Tuning a nanobody against a phage protein

The site on this bacteriophage protein posed a mixed chemical problem. A polar patch of serine, aspartate, threonine and histidine sat alongside aromatic and aliphatic side chains, with charges of both signs nearby. A binder had to cover the greasy parts while replacing the hydrogen bonds that water had offered the polar ones.

Target sequence: MRIWVKMFESNHMIKDLTIEDYSSDTRTHKVYNALEKACVEFDLQKPIWLESTIADFKRTGKTRFTRDCFIEDISFDYLEFHVIEEDY

Starting nanobody, numbered sequentially along the chain: QVQLQESGGGLVQAGGSLRLSCAASGSFRSILSMGWYRQAPGKEREQVAGIEDDGPTAYADSVKGRFTISRDNDTVYLQMNSLKPEDTAVYYCAAIAIIIGPRDELLEYWGQGTQVTVSS

The predicted pose of the binder on its target:
Amino acid sequence: MRIWVKMFESNHMIKDLTIEDYSSDTRTHKVYNALEKACVEFDLQKPIWLESTIADFKRTGKTRFTRDCFIEDISFDYLEFHVIEEDY
Amino acid sequence: QVQLQESGGGLVQAGGSLRLSCAASGSFRSILSMGWYRQAPGKEREQVAGIEDDGPTAYADSVKGRFTISRDNDTVYLQMNSLKPEDTAVYYCAAIAIIIGPRDELLEYWGQGTQVTVSS
Repeated sequence: MRIWVKMFESNHMIKDLTIEDYSSDTRTHKVYNALEKACVEFDLQKPIWLESTIADFKRTGKTRFTRDCFIEDISFDYLEFHVIEEDY
Repeated sequence: QVQLQESGGGLVQAGGSLRLSCAASGSFRSILSMGWYRQAPGKEREQVAGIEDDGPTAYADSVKGRFTISRDNDTVYLQMNSLKPEDTAVYYCAAIAIIIGPRDELLEYWGQGTQVTVSS
């Protein structure tokens, strides 16, 4: 599984990271852990998965963590979290 | 808030069997994933087995064919057969759940762990 995490500010991607997880874990756990890894790399507290954020992700494999998902104040507009390669 | 209660750990001889159980309780809308992780002294925690709410399972290569995960509602089981001394570890239950709140959230929860010791 490969996940592309992008940080956007004013319609520009200012940072990105691709996380690979080929371990024998469940899809849900891989997704949850990938977000944690990206937040460590970007020096962020992990954002909250809101109901709308979960729904978008389940529908398309892509979601956006906007300001209201973060406990901390953020200087960017959102993180995009996108599964670009599924398992099998 | 979710609580995970593990049971079924203990001491067993190599080649023996154990069955672990983990019951989830508390305030949650649904549990998307449940699984078992283990940590031996001086080693990193590793995934053992997991099960999605819609049925798919996953197993570490080291336990495939010997361990079977199953789920009944909010309780997950791990049947461990043909146990080896290398399986000695603290086994942790983990769950990823949608929590009831003002805005439902996806959160990860861990049990306290149960010791499994396999003697040679």

All structures and binding changes here came from computation, and none was observed in an experiment. Each round mutated the best design so far, called the template. Mutations came in groups, so explanations are inferences. Mutated positions always belong to the nanobody.

Round 1 combined Ser33 to Thr, Glu52 to His and Glu105 to Phe. Ser33 in CDR1 and Glu52 in CDR2 had hydrogen-bonded to target Thr26, Glu52 also to Thr28, and Glu105 in CDR3 had rested against target Ile48. When this set was modeled, the complex was greatly destabilized. No reliable pose emerged, but histidine may have been a poor substitute for a carboxylate accepting hydrogen bonds from threonines.

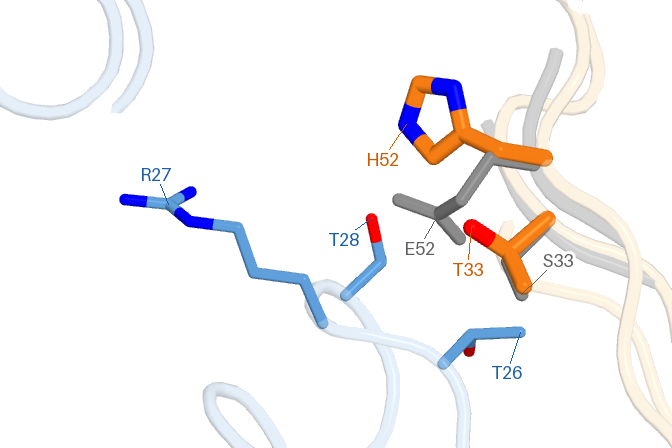
Glu52 to His and Ser33 to Thr, overlaid on the earlier pose near Thr26 and Thr28, with old side chains gray, new ones orange and target residues blue. In every panel, a dashed line is a polar contact in that particular model; the description keeps to bonds found in a majority of the models.

Round 2 tried Glu52 to Leu, Arg103 to Gly and Glu105 to Asn. Besides the threonine and Ile48 contacts, this involved Arg103 of CDR3, which had lain against target Leu50 and formed a salt bridge with Asp68. Predicted binding deteriorated sharply, and the placement was uncertain. Leucine could not hydrogen-bond through its side chain, and glycine had none to pack.

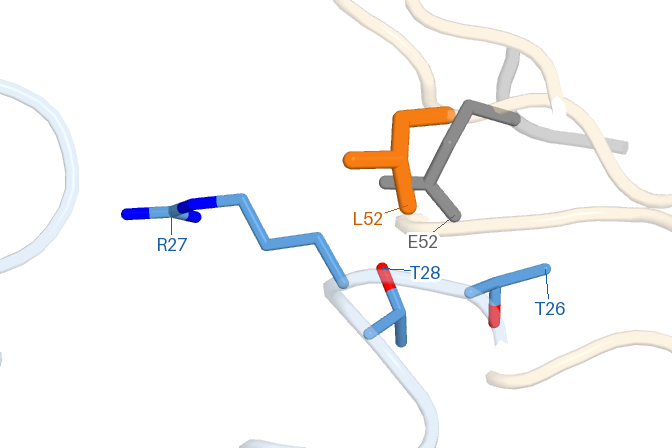
Glu52 to Leu beside target Thr26, Arg27 and Thr28.

Round 3 paired Leu32 to Asp with Leu106 to Ile. Leu32 in CDR1 had grazed target Thr28 and Lys58, while Leu106 in CDR3 had packed against target Trp49 and shared a backbone hydrogen bond with it. With these mutations, the complex was expected to be far less stable. No pose could be trusted, though branching next to the backbone may have spoiled the fit at Trp49.

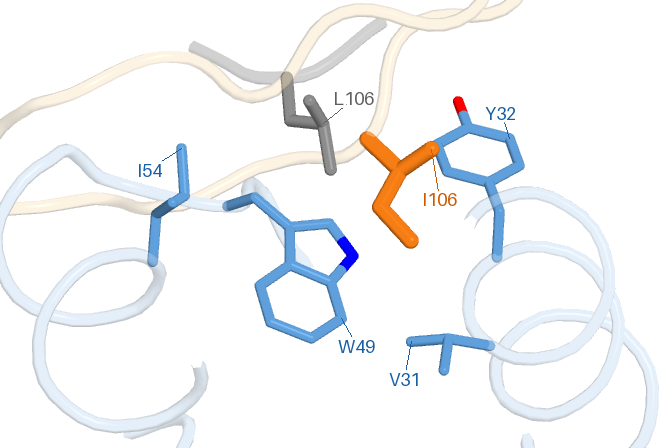
Leu106 to Ile, overlaid on the earlier pose near target Tyr32, Trp49 and Ile54.

Round 4 introduced Glu52 to Lys and Leu106 to Trp, at the contacts with the target's threonines and Trp49. Binding was predicted to weaken greatly, with no clear docking arrangement. Lysine reversed the charge and could not accept hydrogen bonds, and tryptophan may have been too bulky.

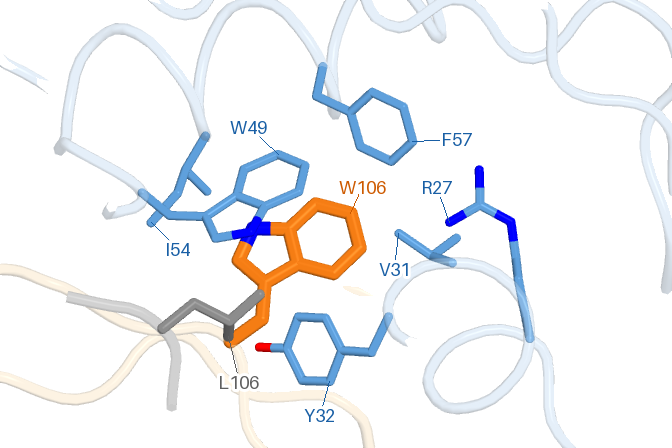
Leu106 to Trp among target Tyr32, Trp49, Ile54 and Phe57.

Round 5 joined Ser33 to Thr with Gly50 to Arg. Ser33 had bonded to target Thr26, which Gly50 in CDR2 only brushed. The variant showed much reduced computed binding and no dependable pose. Both replacements added bulk near Thr26, where room was probably scarce.

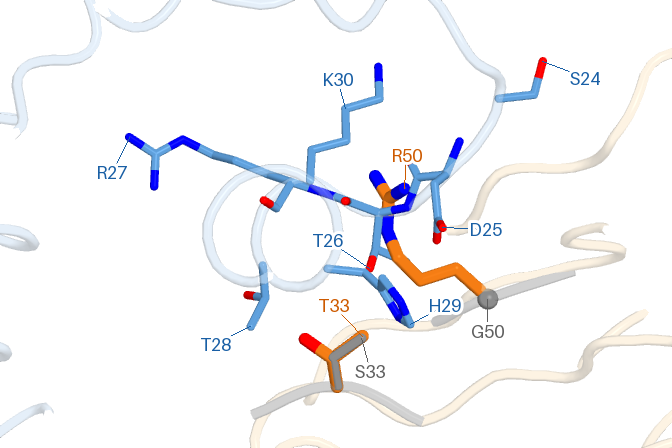
Ser33 to Thr and Gly50 to Arg, overlaid on the earlier pose along target Ser24 to Lys30.

Round 6 changed both Leu32 and Leu106 to Gln, the former marginal and the latter seated on target Trp49. When these were modeled, the complex was destabilized. Gln32 only skimmed target Thr28. Gln106 packed against target Tyr32 and Trp49 and hydrogen-bonded to Trp49, but the backbone-to-backbone pairing was gone. An amide probably suited this aromatic surface less than leucine did.

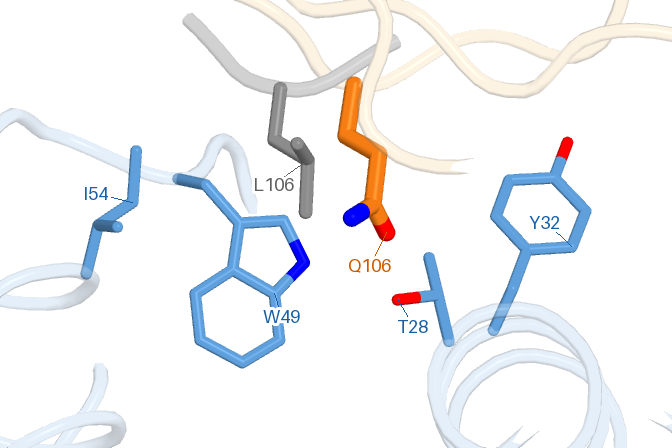
Leu106 to Gln near target Tyr32, Trp49 and Ile54.

Round 7 made Leu32 to Pro and Ile96 to Tyr. Unlike the peripheral Leu32, Ile96 in CDR3 had nestled against target Thr28, His29 and Tyr32. Predicted binding fell steeply, and the pose was unresolved. Tyrosine may have overfilled that space, or proline may have distorted CDR1.

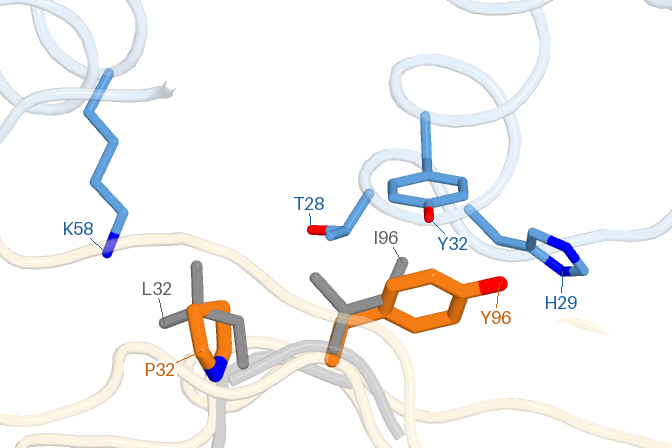
Ile96 to Tyr and Leu32 to Pro near target Thr28, His29, Tyr32 and Lys58.

Round 8 tested Tyr59 to Phe and Arg103 to Lys. Tyr59 in CDR2 had hardly reached target Ser24, while Arg103 had engaged Leu50 and Asp68. The complex was expected to be about as stable as before, and the template stayed. Phe59 remained marginal, and Lys103 kept the Leu50 packing without bonding to Asp68. That salt bridge therefore seemed dispensable.

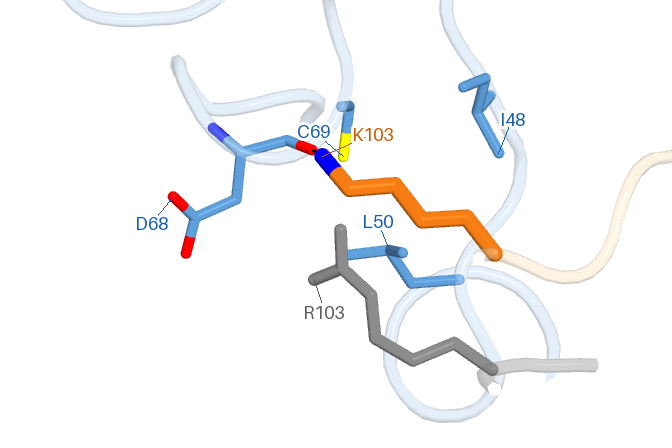
Arg103 to Lys near target Leu50 and Asp68.

Round 9 brought Glu52 to Gln and Arg103 to Met, at the target's threonine pair and its Leu50 and Asp68. Binding was predicted to weaken drastically, without a credible pose. Glutamine kept glutamate's shape, so the charge may have mattered, although Arg103 lost its charge too.

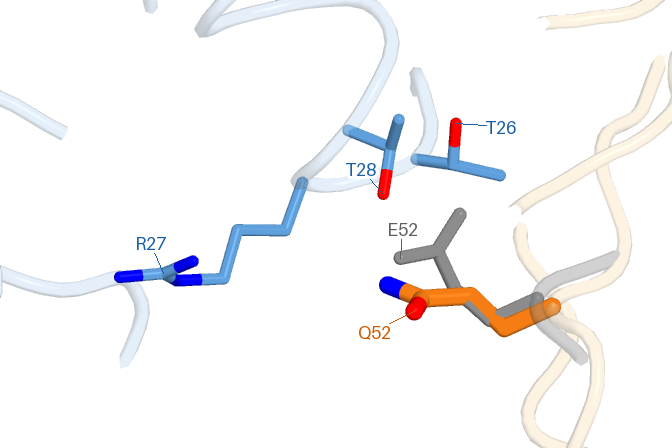
Glu52 to Gln, overlaid on the earlier pose beside target Thr26, Arg27 and Thr28.

Round 10 combined Leu32 to Thr, Asp104 to Arg and Glu108 to Phe. Leu32 had made little contact. In CDR3, Asp104 had sat near the like-charged target Glu51, and Glu108 had hydrogen-bonded to target His29 and Tyr32. The variant showed reduced predicted binding. Thr32 stayed marginal and Arg104 gained a salt bridge with Glu51, but Phe108 only packed against His29 and Tyr32, and nanobody Ala58 slipped off target Thr26. The lost contacts may have outweighed the new charge pair.

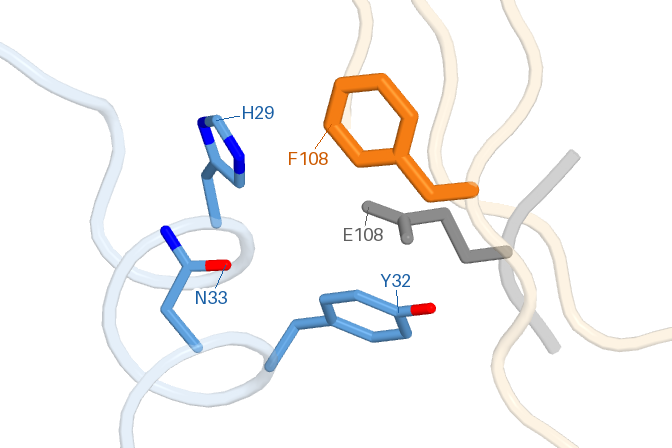
Glu108 to Phe beside target His29, Tyr32 and Asn33.

Round 11 paired Arg103 to Ile with Leu106 to Pro, residues that had rested on target Leu50 and Trp49. When these were modeled, the complex was severely destabilized and could not be placed reliably. Proline lacks a backbone NH and restricts the chain, so it could have broken the pairing with Trp49.

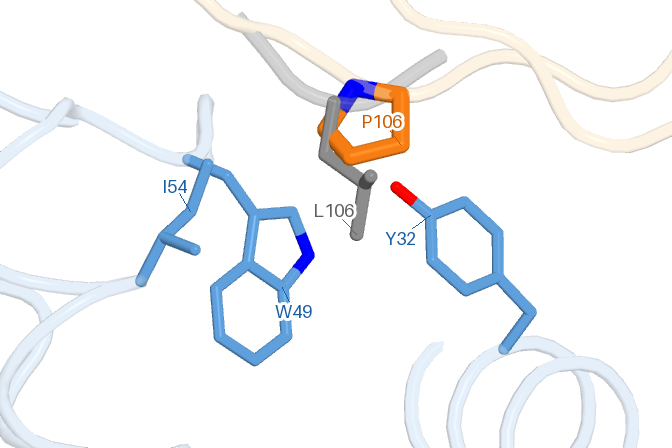
Leu106 to Pro near target Tyr32, Trp49 and Ile54.

Round 12 tried Ile98 to Val and Leu106 to Thr, CDR3 residues that had covered target Ile54 and Trp49. Computed binding deteriorated. Val98 scarcely reached Ile54, Thr106 touched Trp49 without the backbone bond, and nanobody Glu108 lost its bond to target Tyr32. Shorter side chains apparently loosened the loop, despite a new salt bridge from nanobody Asp53 to target Lys58.

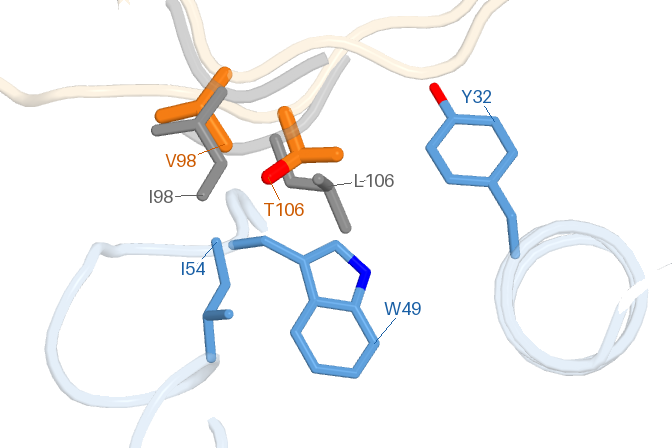
Leu106 to Thr and Ile98 to Val near target Tyr32, Trp49 and Ile54.

Round 13 made Glu52 to Asn, Arg103 to Leu and Glu108 to His. The old residues had bonded to the target's threonines, Asp68 and His29, respectively. The complex was expected to be much less stable, and its geometry was uncertain. Asparagine, shorter and neutral, plausibly could not sustain the threonine network.

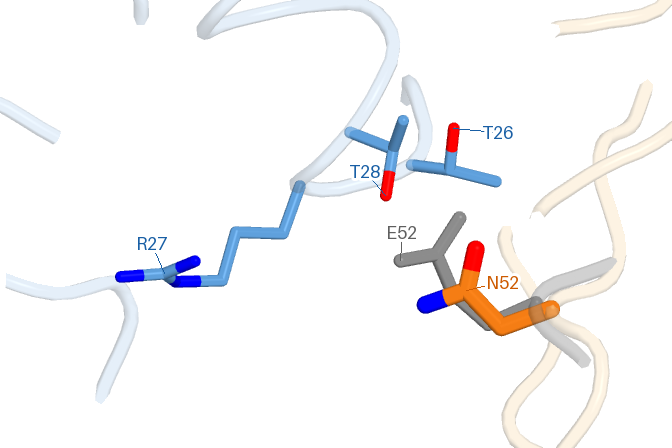
Glu52 to Asn, overlaid on the earlier pose beside target Thr26, Arg27 and Thr28.

Round 14 introduced Leu32 to Glu, Tyr59 to Asp and Glu105 to Val. Leu32 and Tyr59 had been fringe contacts, and Glu105 had leaned on target Ile48. Binding was predicted to improve, and all three mutations entered the template. Glu32 formed a salt bridge with target Lys58, Asp59 made a backbone hydrogen bond to Ser24, and Val105 kept the Ile48 packing. Nanobody Glu52 also reached the backbone of target Arg27, while Ala58 and Arg103 gave up some contact. Pairing a charge with Lys58 and removing one from beside greasy Ile48 could both have helped.

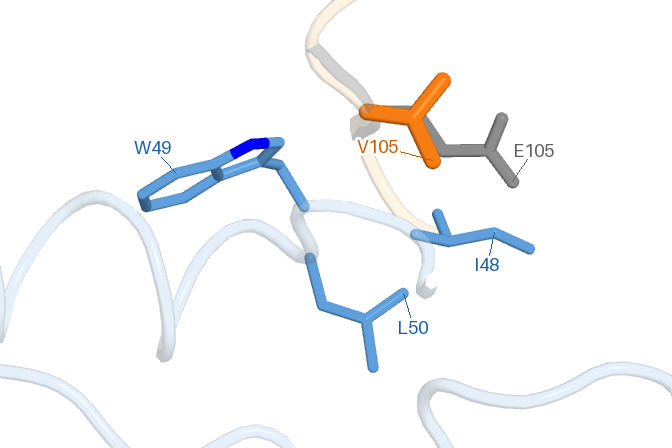
Glu105 to Val beside target Ile48, Trp49 and Leu50.

Round 15 tested Ile51 to Tyr, Asp104 to Glu and Glu108 to Ser. Ile51 in CDR2 had grazed target Thr26, Asp104 by now paired backbones with target Glu51, and Glu108 had lain against target Tyr32. The variant showed far weaker predicted binding and no convincing pose. The cause was unclear, though a longer acid might have worsened repulsion with Glu51.

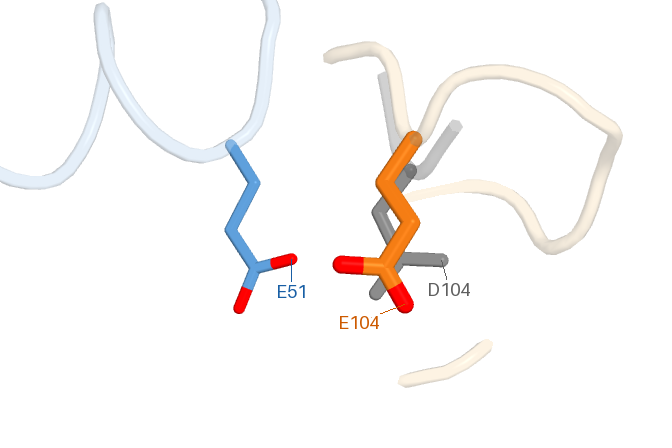
Asp104 to Glu beside target Glu51.

Round 16 joined Val105 to Tyr with Leu107 to Ser in CDR3. Val105 had contacted target Ile48, and Leu107 had only brushed target Tyr32. When these were modeled, the complex was stabilized, and both were carried forward. Tyr105 spanned Ile48 and Leu50, while Ser107 stayed peripheral. Broader coverage by the ring was the likelier explanation, though it was not tested alone.

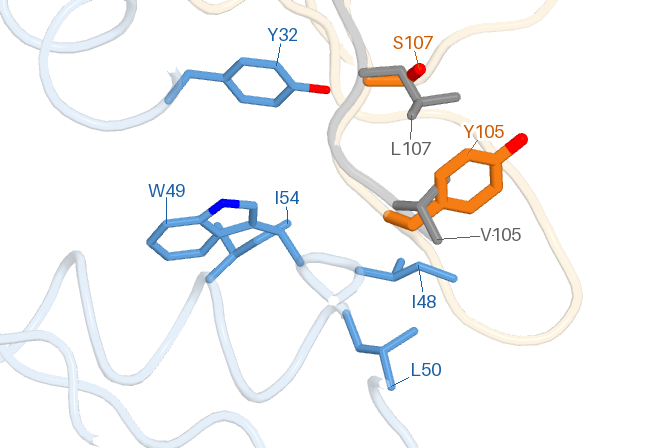
Val105 to Tyr and Leu107 to Ser near target Tyr32, Ile48 and Leu50.

Round 17 paired Ile96 to Leu with Asp104 to Pro. Ile96 had touched target Thr28, His29 and Tyr32, and Asp104 had adjoined Glu51. Predicted binding declined. Both replacements kept those contacts, the charge clash vanished, and nanobody Arg29 gained a salt bridge with target Glu51. However, nanobody Leu106 left target Ile54, hinting at a shifted loop. The contacts explained this result only partly.

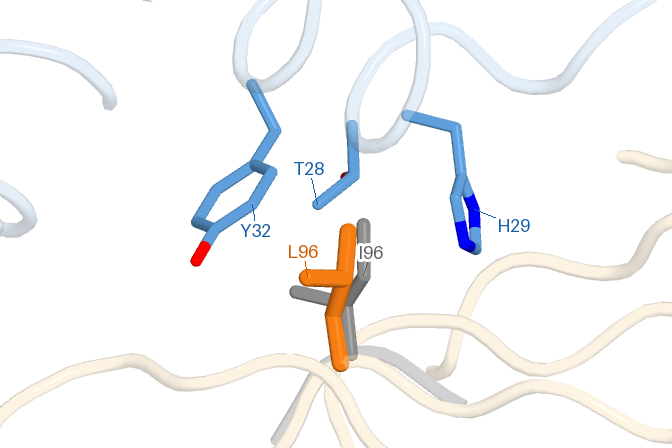
Ile96 to Leu against target Thr28, His29 and Tyr32.

Round 18 repeated Ile96 to Leu and Asp104 to Pro and added Ser33 to Asp, at the serine bonded to target Thr26. The complex was expected to be far less stable than the template's. Asp33 bonded to target Thr26 and His29, but Leu96 left His29, and nanobody Glu52 lost much of its hold on the threonines. Only Asp33 differed from the previous round, so it accounted for the extra drop, probably by competing with Glu52.

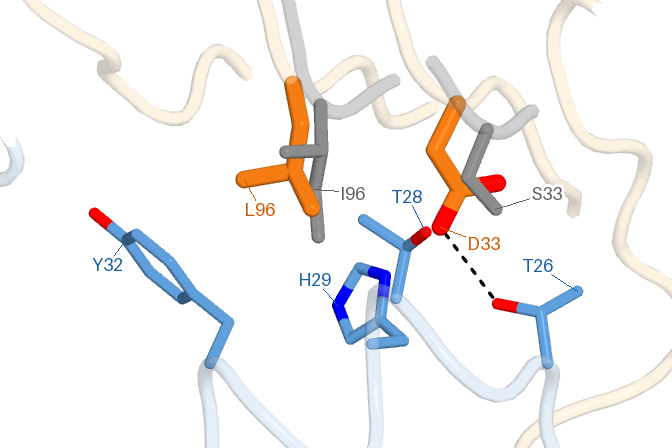
Ile96 to Leu and Ser33 to Asp near target Thr26, Thr28, His29 and Tyr32.

Round 19 combined Ser33 to Asp, Ala58 to Asn and Asp59 to Tyr. Ser33 had bonded to target Thr26, Ala58 in CDR2 had packed against Asp25, and Asp59 by then only skimmed Ser24. Binding was predicted to stay about the same, so the template was kept. Asp33 again reached Thr26 and His29 at Glu52's expense. New hydrogen bonds from Asn58 to the target's Asp25 backbone, and from Tyr59 and framework Gln47 to its Ser24, may have compensated.

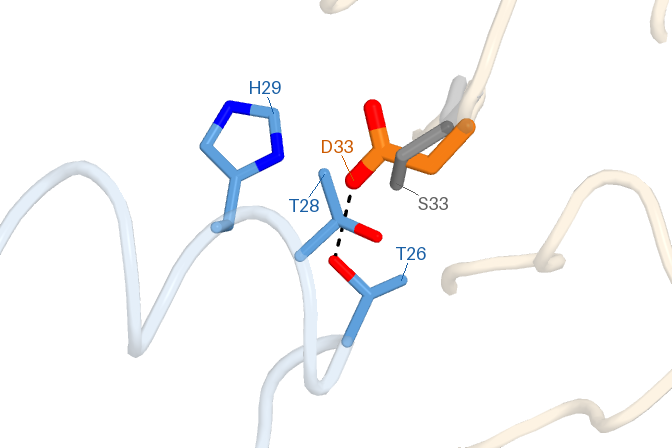
Ser33 to Asp beside target Thr26, Thr28 and His29.

The best design was the one from round 16, carrying Leu32 to Glu, Tyr59 to Asp, Glu105 to Tyr and Leu107 to Ser. Its predicted binding was far better than the start's, with moderate confidence in the modeled interface.

Final nanobody: QVQLQESGGGLVQAGGSLRLSCAASGSFRSIESMGWYRQAPGKEREQVAGIEDDGPTADADSVKGRFTISRDNDTVYLQMNSLKPEDTAVYYCAAIAIIIGPRDYLSEYWGQGTQVTVSS

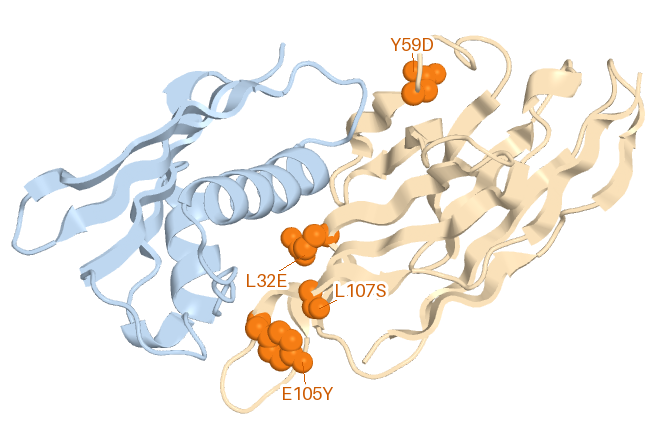
The final complex, with the target pale blue, the nanobody pale orange and side chains that differ from the start as orange spheres.

At the target's polar patch, the predictions favored Glu52 on Thr26 and Thr28, with small neighbors at nanobody positions 33 and 50. Framework Tyr37 and Gln47, never varied, bonded along target Ser24, Asp25 and His29. On the greasier side, they favored Ile96 and Glu108 against target His29 and Tyr32, Ile98 on Ile54, Leu106 paired with Trp49, and Tyr105 across Ile48 and Leu50. At the edges, they favored Glu32 reaching target Lys58 and a long basic residue at 103 lying on Leu50.

Every variant that replaced Glu52 or Leu106 was predicted to bind worse, although always alongside other mutations. The predictions also argued against crowding target Thr26, putting proline in the contact loops, and trading close packing or backbone hydrogen bonds for an extra salt bridge.